The target was the HipA N-terminal subdomain 1 domain-containing protein from bacteria.

Target sequence: MGRIANVYYQGRLAGELEEVSNVEYTFAYSESYLIDGVPISFLLPLRQEPYTSEELLPFFDNLVSEGWLQKMQSQYQNIDEHDRFGLLVSNGKDLVGAVTVEPREAEDGTEE

Starting nanobody binder, numbered sequentially along the chain: QVQLVETGGGLVQAGGSLRLSCAASGNISGIYEMGWFRQAPGKQRELVAAIATNGSTAYADSVKGRFTISRDNTKGSVYLQMNSLKPEDTAVYYCAAKVLEGRSITTDYWGRGTQVTVSS

Structure prediction before any mutation:
């Protein structure tokens, strides 16, 4: 039932962000990115192990709520303001900081 | 351009404390993350602590509970309070900033570093 998004840095696939549940979020860099990529955030150093958090990870939440809002599209006003993951992916191509986020269906494709 | 200058390094006994400061100058309005990294001889540079504009922080596991990052929003300054220092904390400490410099253009800036040496 979780939502998954691909995360790109400067146009290159950097990793995968997953809402496993409403209290478990993970981000993992792709193996190919770890070879020679630049960390997408100082809060997320390059490492093989996933990052896990009970809320949307701080880097991604900052993209939703901070001074970059004037550069994001107004589309999210129809999304529950507490759905930080949904706000992120709805504006995922217009985020600042050279990061883009594109939604992906859950692996079993059960969302209707 | 952004320039970063670290101060506050030095020699301290194990169990002691130091406070590092980093002053940013230049076109600082684009800074959206700042952090402290460290590098011991023969090792890779590693994150120590970082802080985003919304106040969110991250710490290396080895320093959680002992180190505190903070920032002065009005001056573009970031600080690292280092308590309960151990010999393993000996390294050159670097200030870093991620700066938005254009649409989808981000540049990382680094200071020259300040030496921290913790003796037994």
């Amino acid at each position: 039932m979780g939502r998954i998004a691909n995360v790109y840095y400067q146009g290159r696939l950097a990793g995968e962000l997953e809402e496993v549940s409403n209290v478990e979020y993970t981000f993992a860099y792709s193996e190919s990115y770890l070879i020679d990529g630049v960390p997408i955030s100082f809060l997320l150093p390059l490492r093989q192990e996933p990052y896990t958090s009970e809320e949307l990870l701080p880097f991604f939440d900052n993209l939703v709520s901070e001074g970059w809002l004037q550069k994001m599209q107004s589309q999210y006003q129809n999304i529950d303001e507490h759905d930080r993951f949904g706000l992120l992916v709805s504006n995922g191509k217009d985020l600042v900081g050279a990061v883009t986020v594109e939604p992906r269906e859950a692996e079993d494709g059960t969302e209707e | 351009q952004v320039q970063l200058v670290e101060t506050g390094g030095g020699l301290v006994q194990a169990g002691g404390s130091l406070r590092l400061s980093c002053a940013a100058s230049g076109n600082i309005s684009g800074i959206y993350e700042m952090g402290w990294f460290r590098q011991a001889p023969g090792k890779q540079r590693e994150l120590v602590a970082a802080i985003a504009t919304n106040g969110s922080t991250a710490y290396a596991d080895s320093v959680k509970g002992r180190f505190t990052i903070s920032r002065d929003n009005t001056k573009g300054s970031v600080y690292l309070q280092m308590n309960s220092l151990k010999p393993e904390d000996t390294a050159v400490y670097y200030c870093a900033a991620k700066v938005l410099e254009g649409r989808s253009i981000t540049t990382d800036y680094w200071g020259r570093g300040t030496q921290v040496t913790v003796s037994s």

All structures here were modeled, so every effect on binding is a prediction rather than a measurement.

## Mutant 1: Y32→L

Y32, in the binder's CDR1, only grazed the target's G97. Y32→L was expected to improve binding, and the mutant became the running best. L32 made no steady target contact, but the binder's T106 gained a hydrogen bond to the backbone of target A98. The benefit may have been indirect, with the smaller side chain letting CDR3 settle against the target.

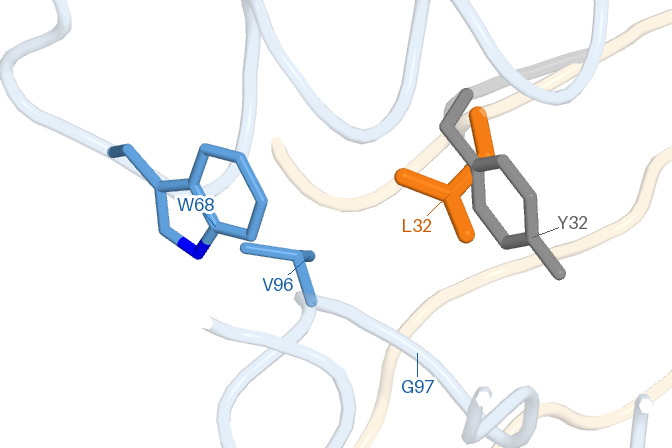
Y32→L near target W68, V96 and G97, with the old side chain in gray, the new one in orange and target residues in blue. These views use one predicted model apiece and draw its polar contacts as dashes; only those that persist from model to model count as bonds in the text.

## Mutant 2: R103→S + T106→S

In CDR3, R103 formed a salt bridge with target D94, and T106 hydrogen-bonded to the backbone of target A98. For predicted binding, R103→S + T106→S was roughly neutral, and the running best stayed unchanged. S103 only brushed target G97, while S106 hydrogen-bonded to target Y9 and made a backbone hydrogen bond with Q10. Either the salt bridge was worth little or the new bonds offset its loss.

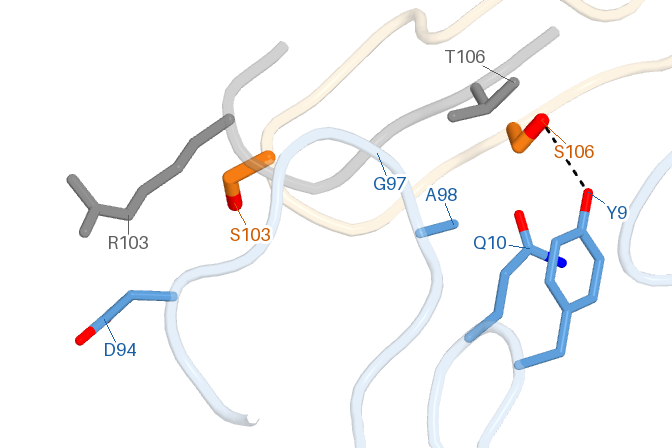
R103→S + T106→S near target Y9, Q10, D94, G97 and A98.

## Mutant 3: N54→D + T107→R

N54 in CDR2 rested against N62 in a target helix, while T107 in CDR3 had no lasting target contact. In silico, N54→D + T107→R raised affinity, and both substitutions were carried forward. D54 stayed against N62 and added a hydrogen bond, as suits a carboxylate facing an amide. R107 still made no steady contact. The new bond was a plausible source of the gain, but neither substitution was tested alone.

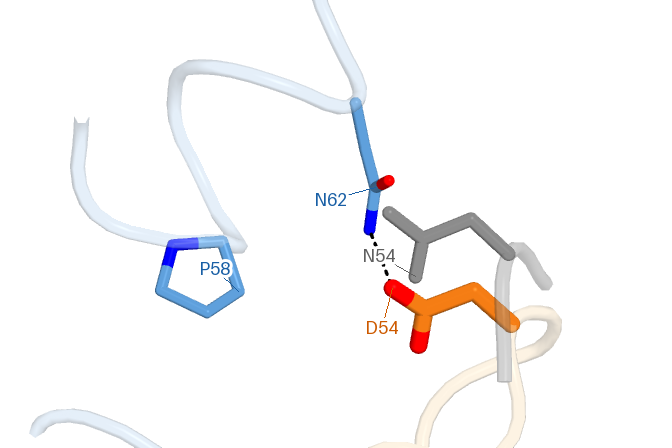
N54→D near target P58 and N62.

## Mutant 4: A52→L + R107→Y

A52 in CDR2 lightly touched target L43, and R107 had no steady partner on the target. Once A52→L + R107→Y was made, the predicted interaction was severely undermined, and the pair was dropped. The mutant had no reliable binding pose, so there were no contacts to explain the loss or assign it to either substitution.

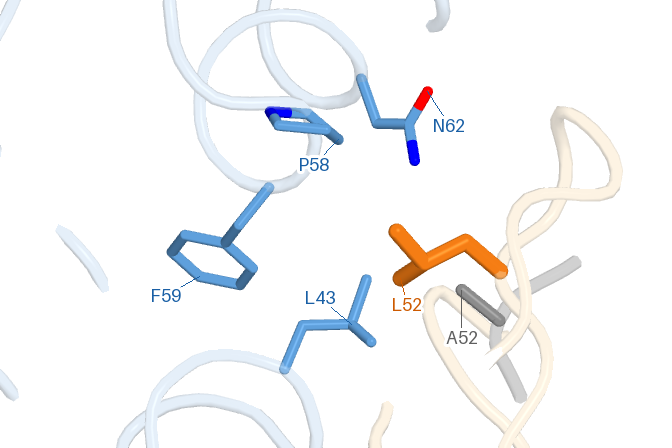
A52→L near target L43, P58, F59 and N62.

## Mutant 5: A52→N

This mutant changed only A52, the small residue at the edge of target L43. A52→N was expected to weaken binding and was not kept. N52 likewise only grazed L43, and the binder's D108 lost its packing against target F42. A polar amide was probably a poor match for a hydrophobic neighbor that offered it no hydrogen bond.

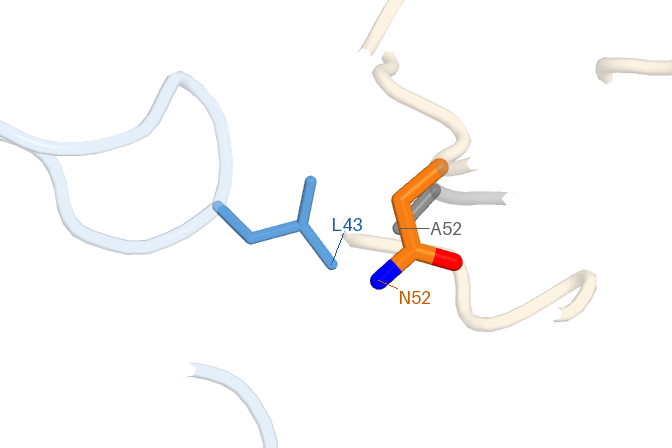
A52→N beside target L43.

## Mutant 6: S104→G

S104 in CDR3 made glancing contact with target G97 and A98. For modeled binding, S104→G was detrimental, so serine stayed. G104 brushed those residues and Q10, and nearby contacts shifted. The binder's L100 left target V96, and T106 traded its bond to the A98 backbone for a bond to Y9 and packing against A98. The binder's E33 also gained packing on target F42. With contacts both gained and lost, the cost may have come from glycine making the loop more flexible.

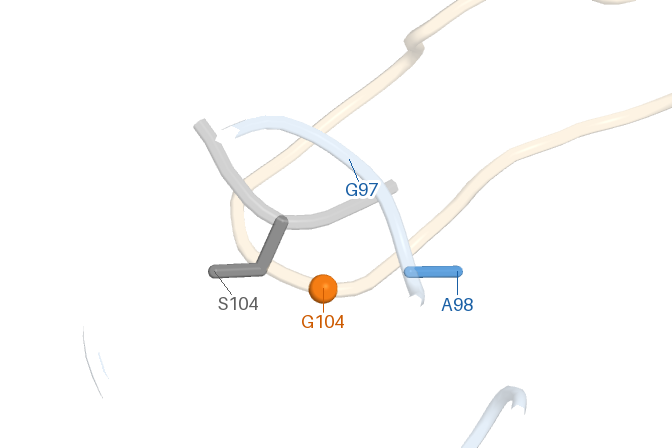
S104→G near target G97 and A98.

## Mutant 7: D108→N

D108, late in CDR3, lay against target F42. In silico, D108→N lowered affinity, and it was discarded. N108 still contacted F42, but the binder's K98 lost its hydrogen bond to the backbone of target P39 and its packing on S41, and T106 lost its bond to the A98 backbone. Closer contact of the binder's E33 with target F42 and L43, and a salt bridge from R103 to target D94, did not compensate. Since the two side chains are similar in shape, the negative charge may have helped position K98 and its loop.

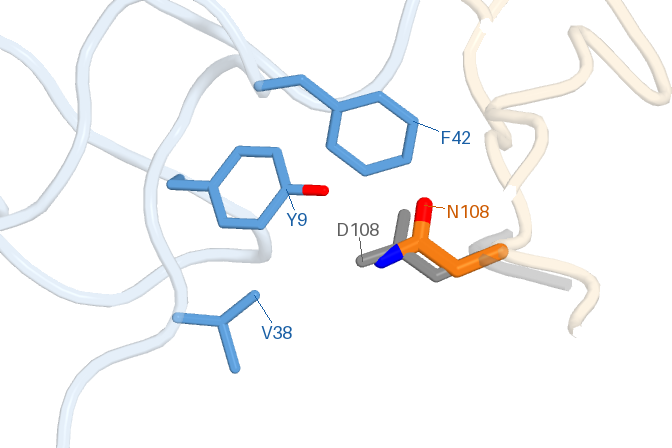
D108→N near target Y9, V38 and F42.

## Mutant 8: L100→Y

L100 in CDR3 packed against V96 in a target loop. Once L100→Y was made, the computed interaction was weakened, and leucine was retained. Y100 lay against target G97 instead, and the binder's K98 picked up contact with target I40. The aromatic ring was probably too bulky to sit as well beside V96.

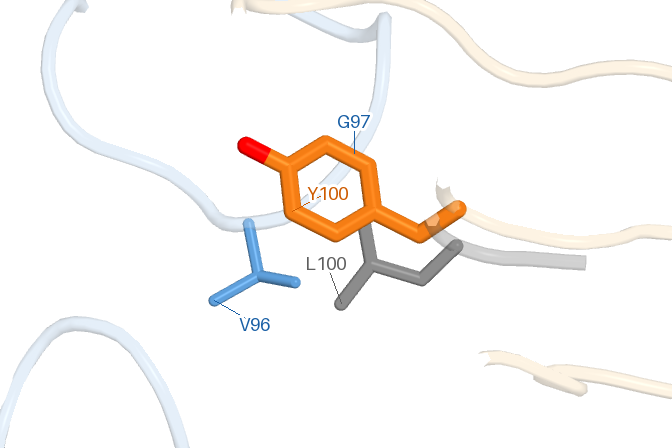
L100→Y near target V96 and G97.

## Mutant 9: S56→L + A96→P + K98→P

S56 in CDR2 skimmed target L43 and P58. In CDR3, A96 sat against target F42, while K98 hydrogen-bonded to target Y9 and the P39 backbone and packed against S41 and F42. S56→L + A96→P + K98→P was expected to weaken binding greatly and was rejected. No dependable pose emerged. The prolines could have distorted the base of CDR3, and P98 could not supply lysine's hydrogen bonds, though the individual effects were not separated.

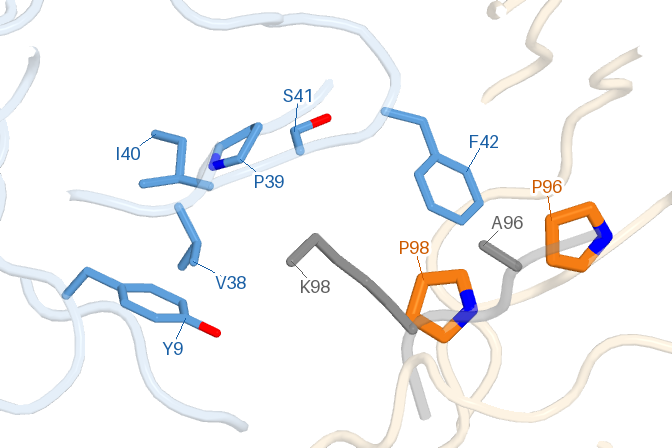
A96→P and K98→P near target Y9 and V38 through F42.

## Mutant 10: T106→A

The binder's T106 was hydrogen-bonded to the backbone of target A98. For predicted binding, T106→A was about neutral, and the running best was kept. A106 made a backbone hydrogen bond with target Q10 instead. Elsewhere in the binder, E33 gained packing on target F42 and L100 lost its contact with target V96. The threonine hydroxyl seemed dispensable, perhaps because the main chain could find another partner.

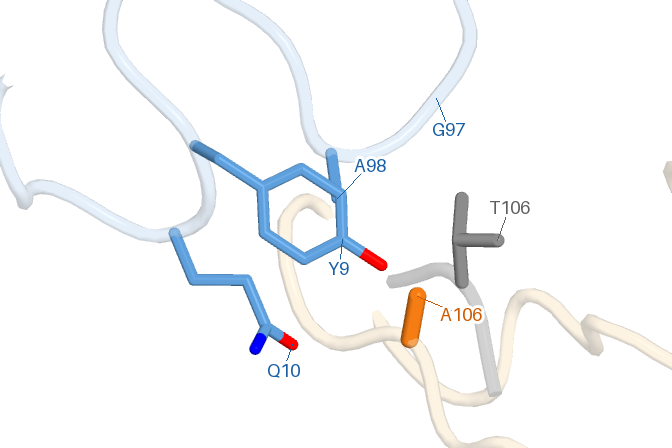
T106→A near target Y9, Q10, G97 and A98.

## Mutant 11: K98→I + S104→R

K98 bonded to target Y9 and the P39 backbone while lying against S41 and F42, and S104 just reached target G97 and A98. In silico, K98→I + S104→R lowered affinity sharply, and neither substitution was kept. The complex could not be modeled with confidence. Isoleucine has no side-chain donor to replace lysine's amine, which was a likely cost, but the much larger residue at 104 could also have contributed.

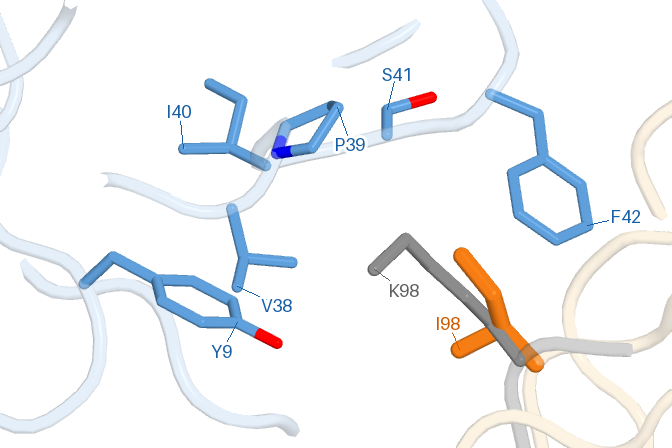
K98→I near target Y9 and V38 through F42.

## Mutant 12: L100→M

This mutant returned to the binder's L100, which rested on target V96. Once L100→M was made, the modeled interaction was undermined, and the substitution was dropped. M100 only grazed V96 and gained nothing in exchange. Together with the tyrosine result, this suggested that side chains longer than leucine fitted poorly here.

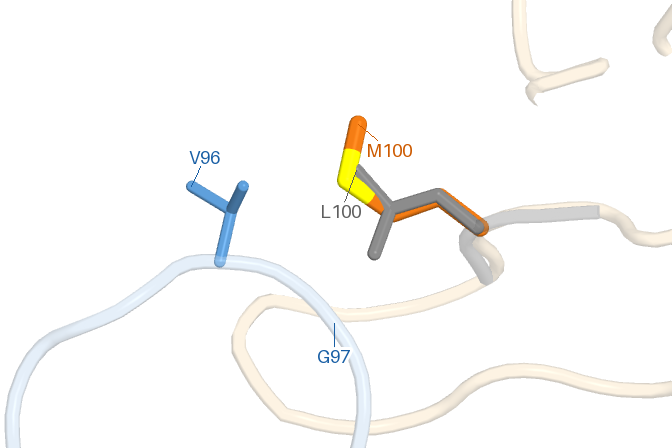
L100→M near target V96 and G97.

## Mutant 13: M34→F + D54→N + K98→L

M34 in CDR1 had marginal contact with target F42, and D54 hydrogen-bonded to and packed against target N62. K98 held its contacts with target Y9, P39, S41 and F42. M34→F + D54→N + K98→L was expected to weaken binding severely, and the running best stood. No credible pose was found. Position 98 had again lost its charged donor, but the added bulk at 34 and the reversion at 54 prevented blaming that alone.

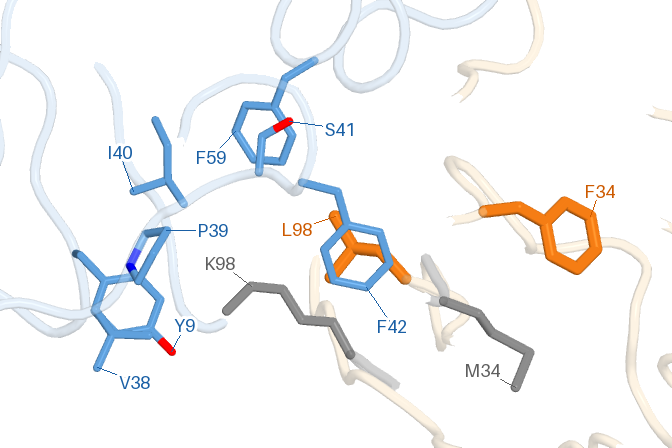
M34→F and K98→L near target Y9, V38 through F42, and F59.

## Mutant 14: K98→R

Here K98 was changed alone, at its site between target Y9 and the loop carrying P39, S41 and F42. For predicted binding, K98→R was beneficial, and the mutant became the running best. R98 hydrogen-bonded to the backbone of both P39 and I40 and stayed against F42. The bond to Y9 passed to the binder's T106, which now packed against target A98 rather than bonding to its backbone, and the binder's E33 gained packing on F42. Arginine kept the positive charge, and its broad guanidinium group probably suited the neighboring backbone carbonyls better than lysine's amine.

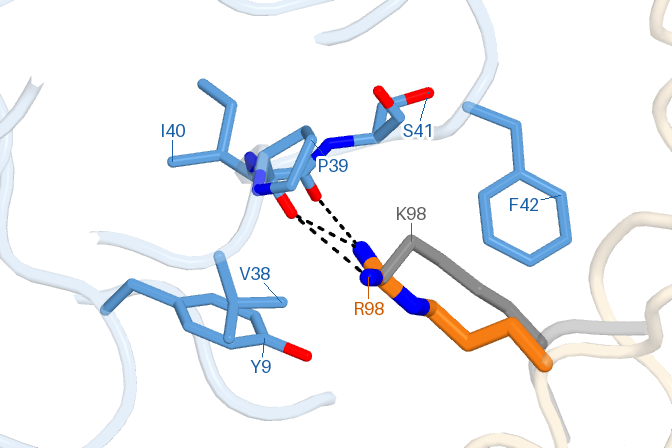
K98→R near target Y9 and V38 through F42.

## Mutant 15: E33→M + G35→E + T57→I

E33 in CDR1 hydrogen-bonded to target S41 and the F42 backbone and packed against both residues. The binder's G35 and T57 only brushed target F42 and L43, respectively. In silico, E33→M + G35→E + T57→I lowered affinity drastically, and the set was discarded. The mutant lacked a trustworthy pose. Methionine could not reproduce glutamate's hydrogen bonds, and E35 may have crowded F42 with a charged group, but no single cause was established.

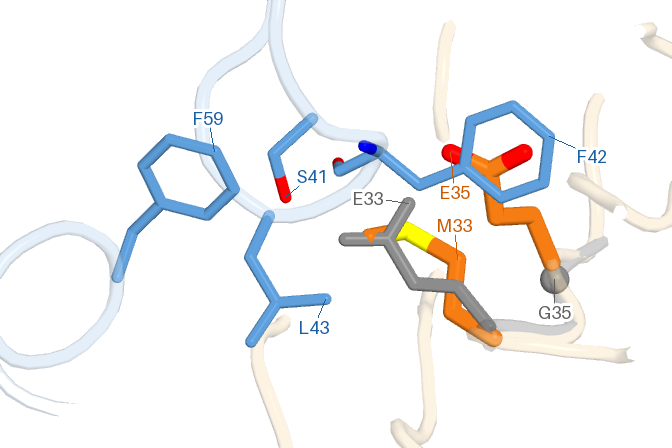
E33→M and G35→E near target S41, F42, L43 and F59, with the mutant laid onto the earlier design's pose.

## Mutant 16: D54→E + T106→D

D54 hydrogen-bonded to target N62. T106 bonded to target Y9, made a backbone hydrogen bond with Q10 and packed against A98. Once D54→E + T106→D was made, the predicted interaction was strengthened, giving a new running best. E54 both bonded to and packed against N62. D106 kept the Y9 bond, bonded to the A98 backbone and fitted against Y9, G97 and A98, while the binder's A50 lost its packing on target L43. A carboxylate suits hydroxyl and backbone amide donors, so D106 may have secured CDR3, although E54 could equally have contributed.

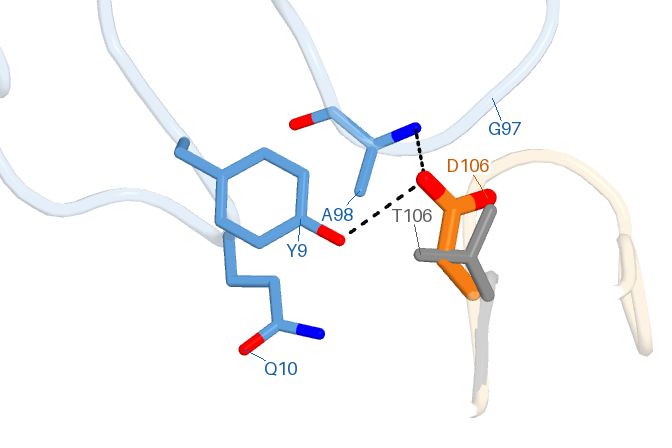
T106→D near target Y9, Q10, G97 and A98.

## Mutant 17: A52→L + E54→D + L100→A

By now the binder's A52 packed against target L43, E54 bonded to and rested on target N62, and L100 only skimmed target V96 and G97. A52→L + E54→D + L100→A was expected to improve binding, and all three substitutions were carried forward. L52 spanned L43 and N62. D54 kept the N62 contacts despite lying near the like charge of target D61. A100 just touched G97, while the binder's L32 gained packing on V96 and G97, and its framework residue L47 on target F42.

L52 may have filled space beside L43, and trimming position 100 may have made room for L32, but the credit could not be divided. A52→L had also been part of mutant 4, so that predicted loss likely reflected R107→Y or the different surrounding sequence.

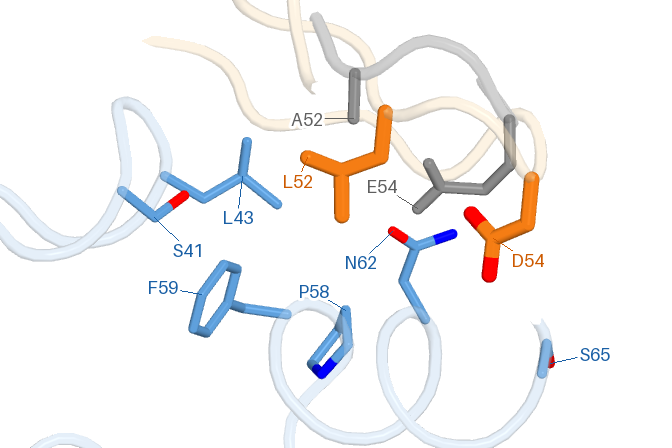
A52→L and E54→D near target S41, L43, P58, F59, N62 and S65.

## Mutant 18: E33→G + R98→G

The binder's E33 bonded to target S41 and the F42 backbone, and R98 bonded to target Y9 and the backbone of P39 and I40. Both packed against F42. For modeled binding, E33→G + R98→G was highly detrimental, and it was not adopted. No convincing pose remained, probably because the glycines removed the main polar anchors on this target loop along with part of the packing around F42.

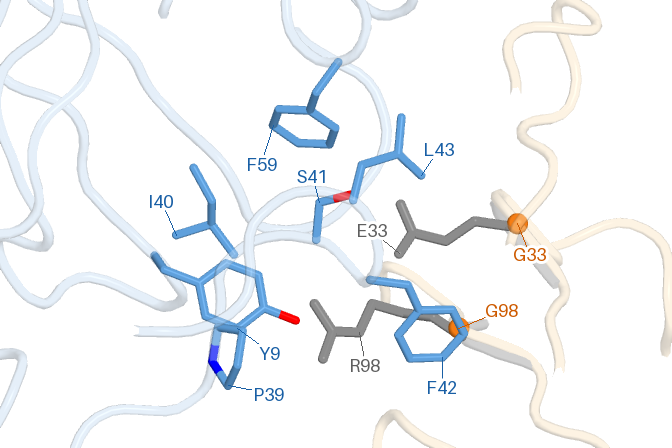
E33→G + R98→G near target Y9, P39 through L43, and F59, with the mutant laid onto the earlier design's pose.

## What the predictions favored

The best design overall was mutant 17, which differed from the start by Y32→L + A52→L + N54→D + K98→R + L100→A + T106→D + T107→R. It was predicted to bind far better than the starting nanobody, with a confidently modeled interface.

Final sequence: QVQLVETGGGLVQAGGSLRLSCAASGNISGILEMGWFRQAPGKQRELVAAILTDGSTAYADSVKGRFTISRDNTKGSVYLQMNSLKPEDTAVYYCAARVAEGRSIDRDYWGRGTQVTVSS

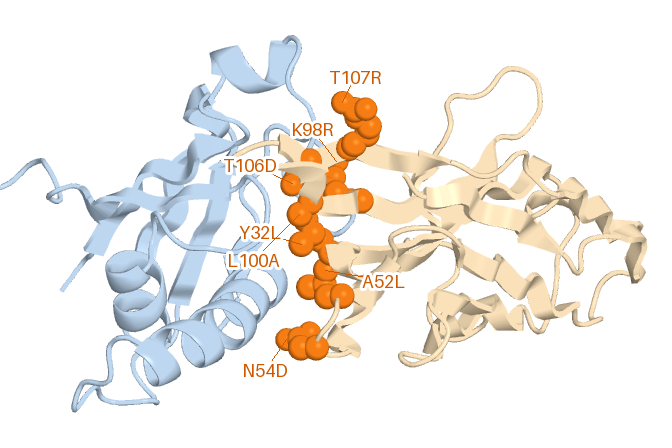
The final complex, with the target in pale blue, the binder in pale orange and side chains that differ from the start as orange spheres.

The interface centered on the target loop from P39 to L43. The predictions favored enclosing target F42 with the binder's F37, L47, small A50 and A96, and charged E33, R98 and D108. They also favored polar partners for that loop: glutamate at binder position 33 for S41 and the F42 backbone, and arginine over lysine at 98 for the P39 and I40 backbone.

Around this core, the favored design used hydrophobic L52 and small A58 against target L43. The binder's T53 and an acidic residue at 54 hydrogen-bonded to target N62, with T53 also reaching E66. On the CDR3 side, D106 engaged target Y9, Q10 and A98, while L32, alongside a small residue at 100, covered target V96 and G97. Of the retained substitutions, only Y32→L and K98→R were tested alone.

The predictions argued against asparagine at binder positions 52 and 108, glycine at 104, and tyrosine or methionine at 100. Above all, they favored keeping the charged hydrogen-bonding side chains at 33 and 98. Every mutant that replaced either with a nonpolar residue or glycine lost its reliable pose, although each also carried other substitutions.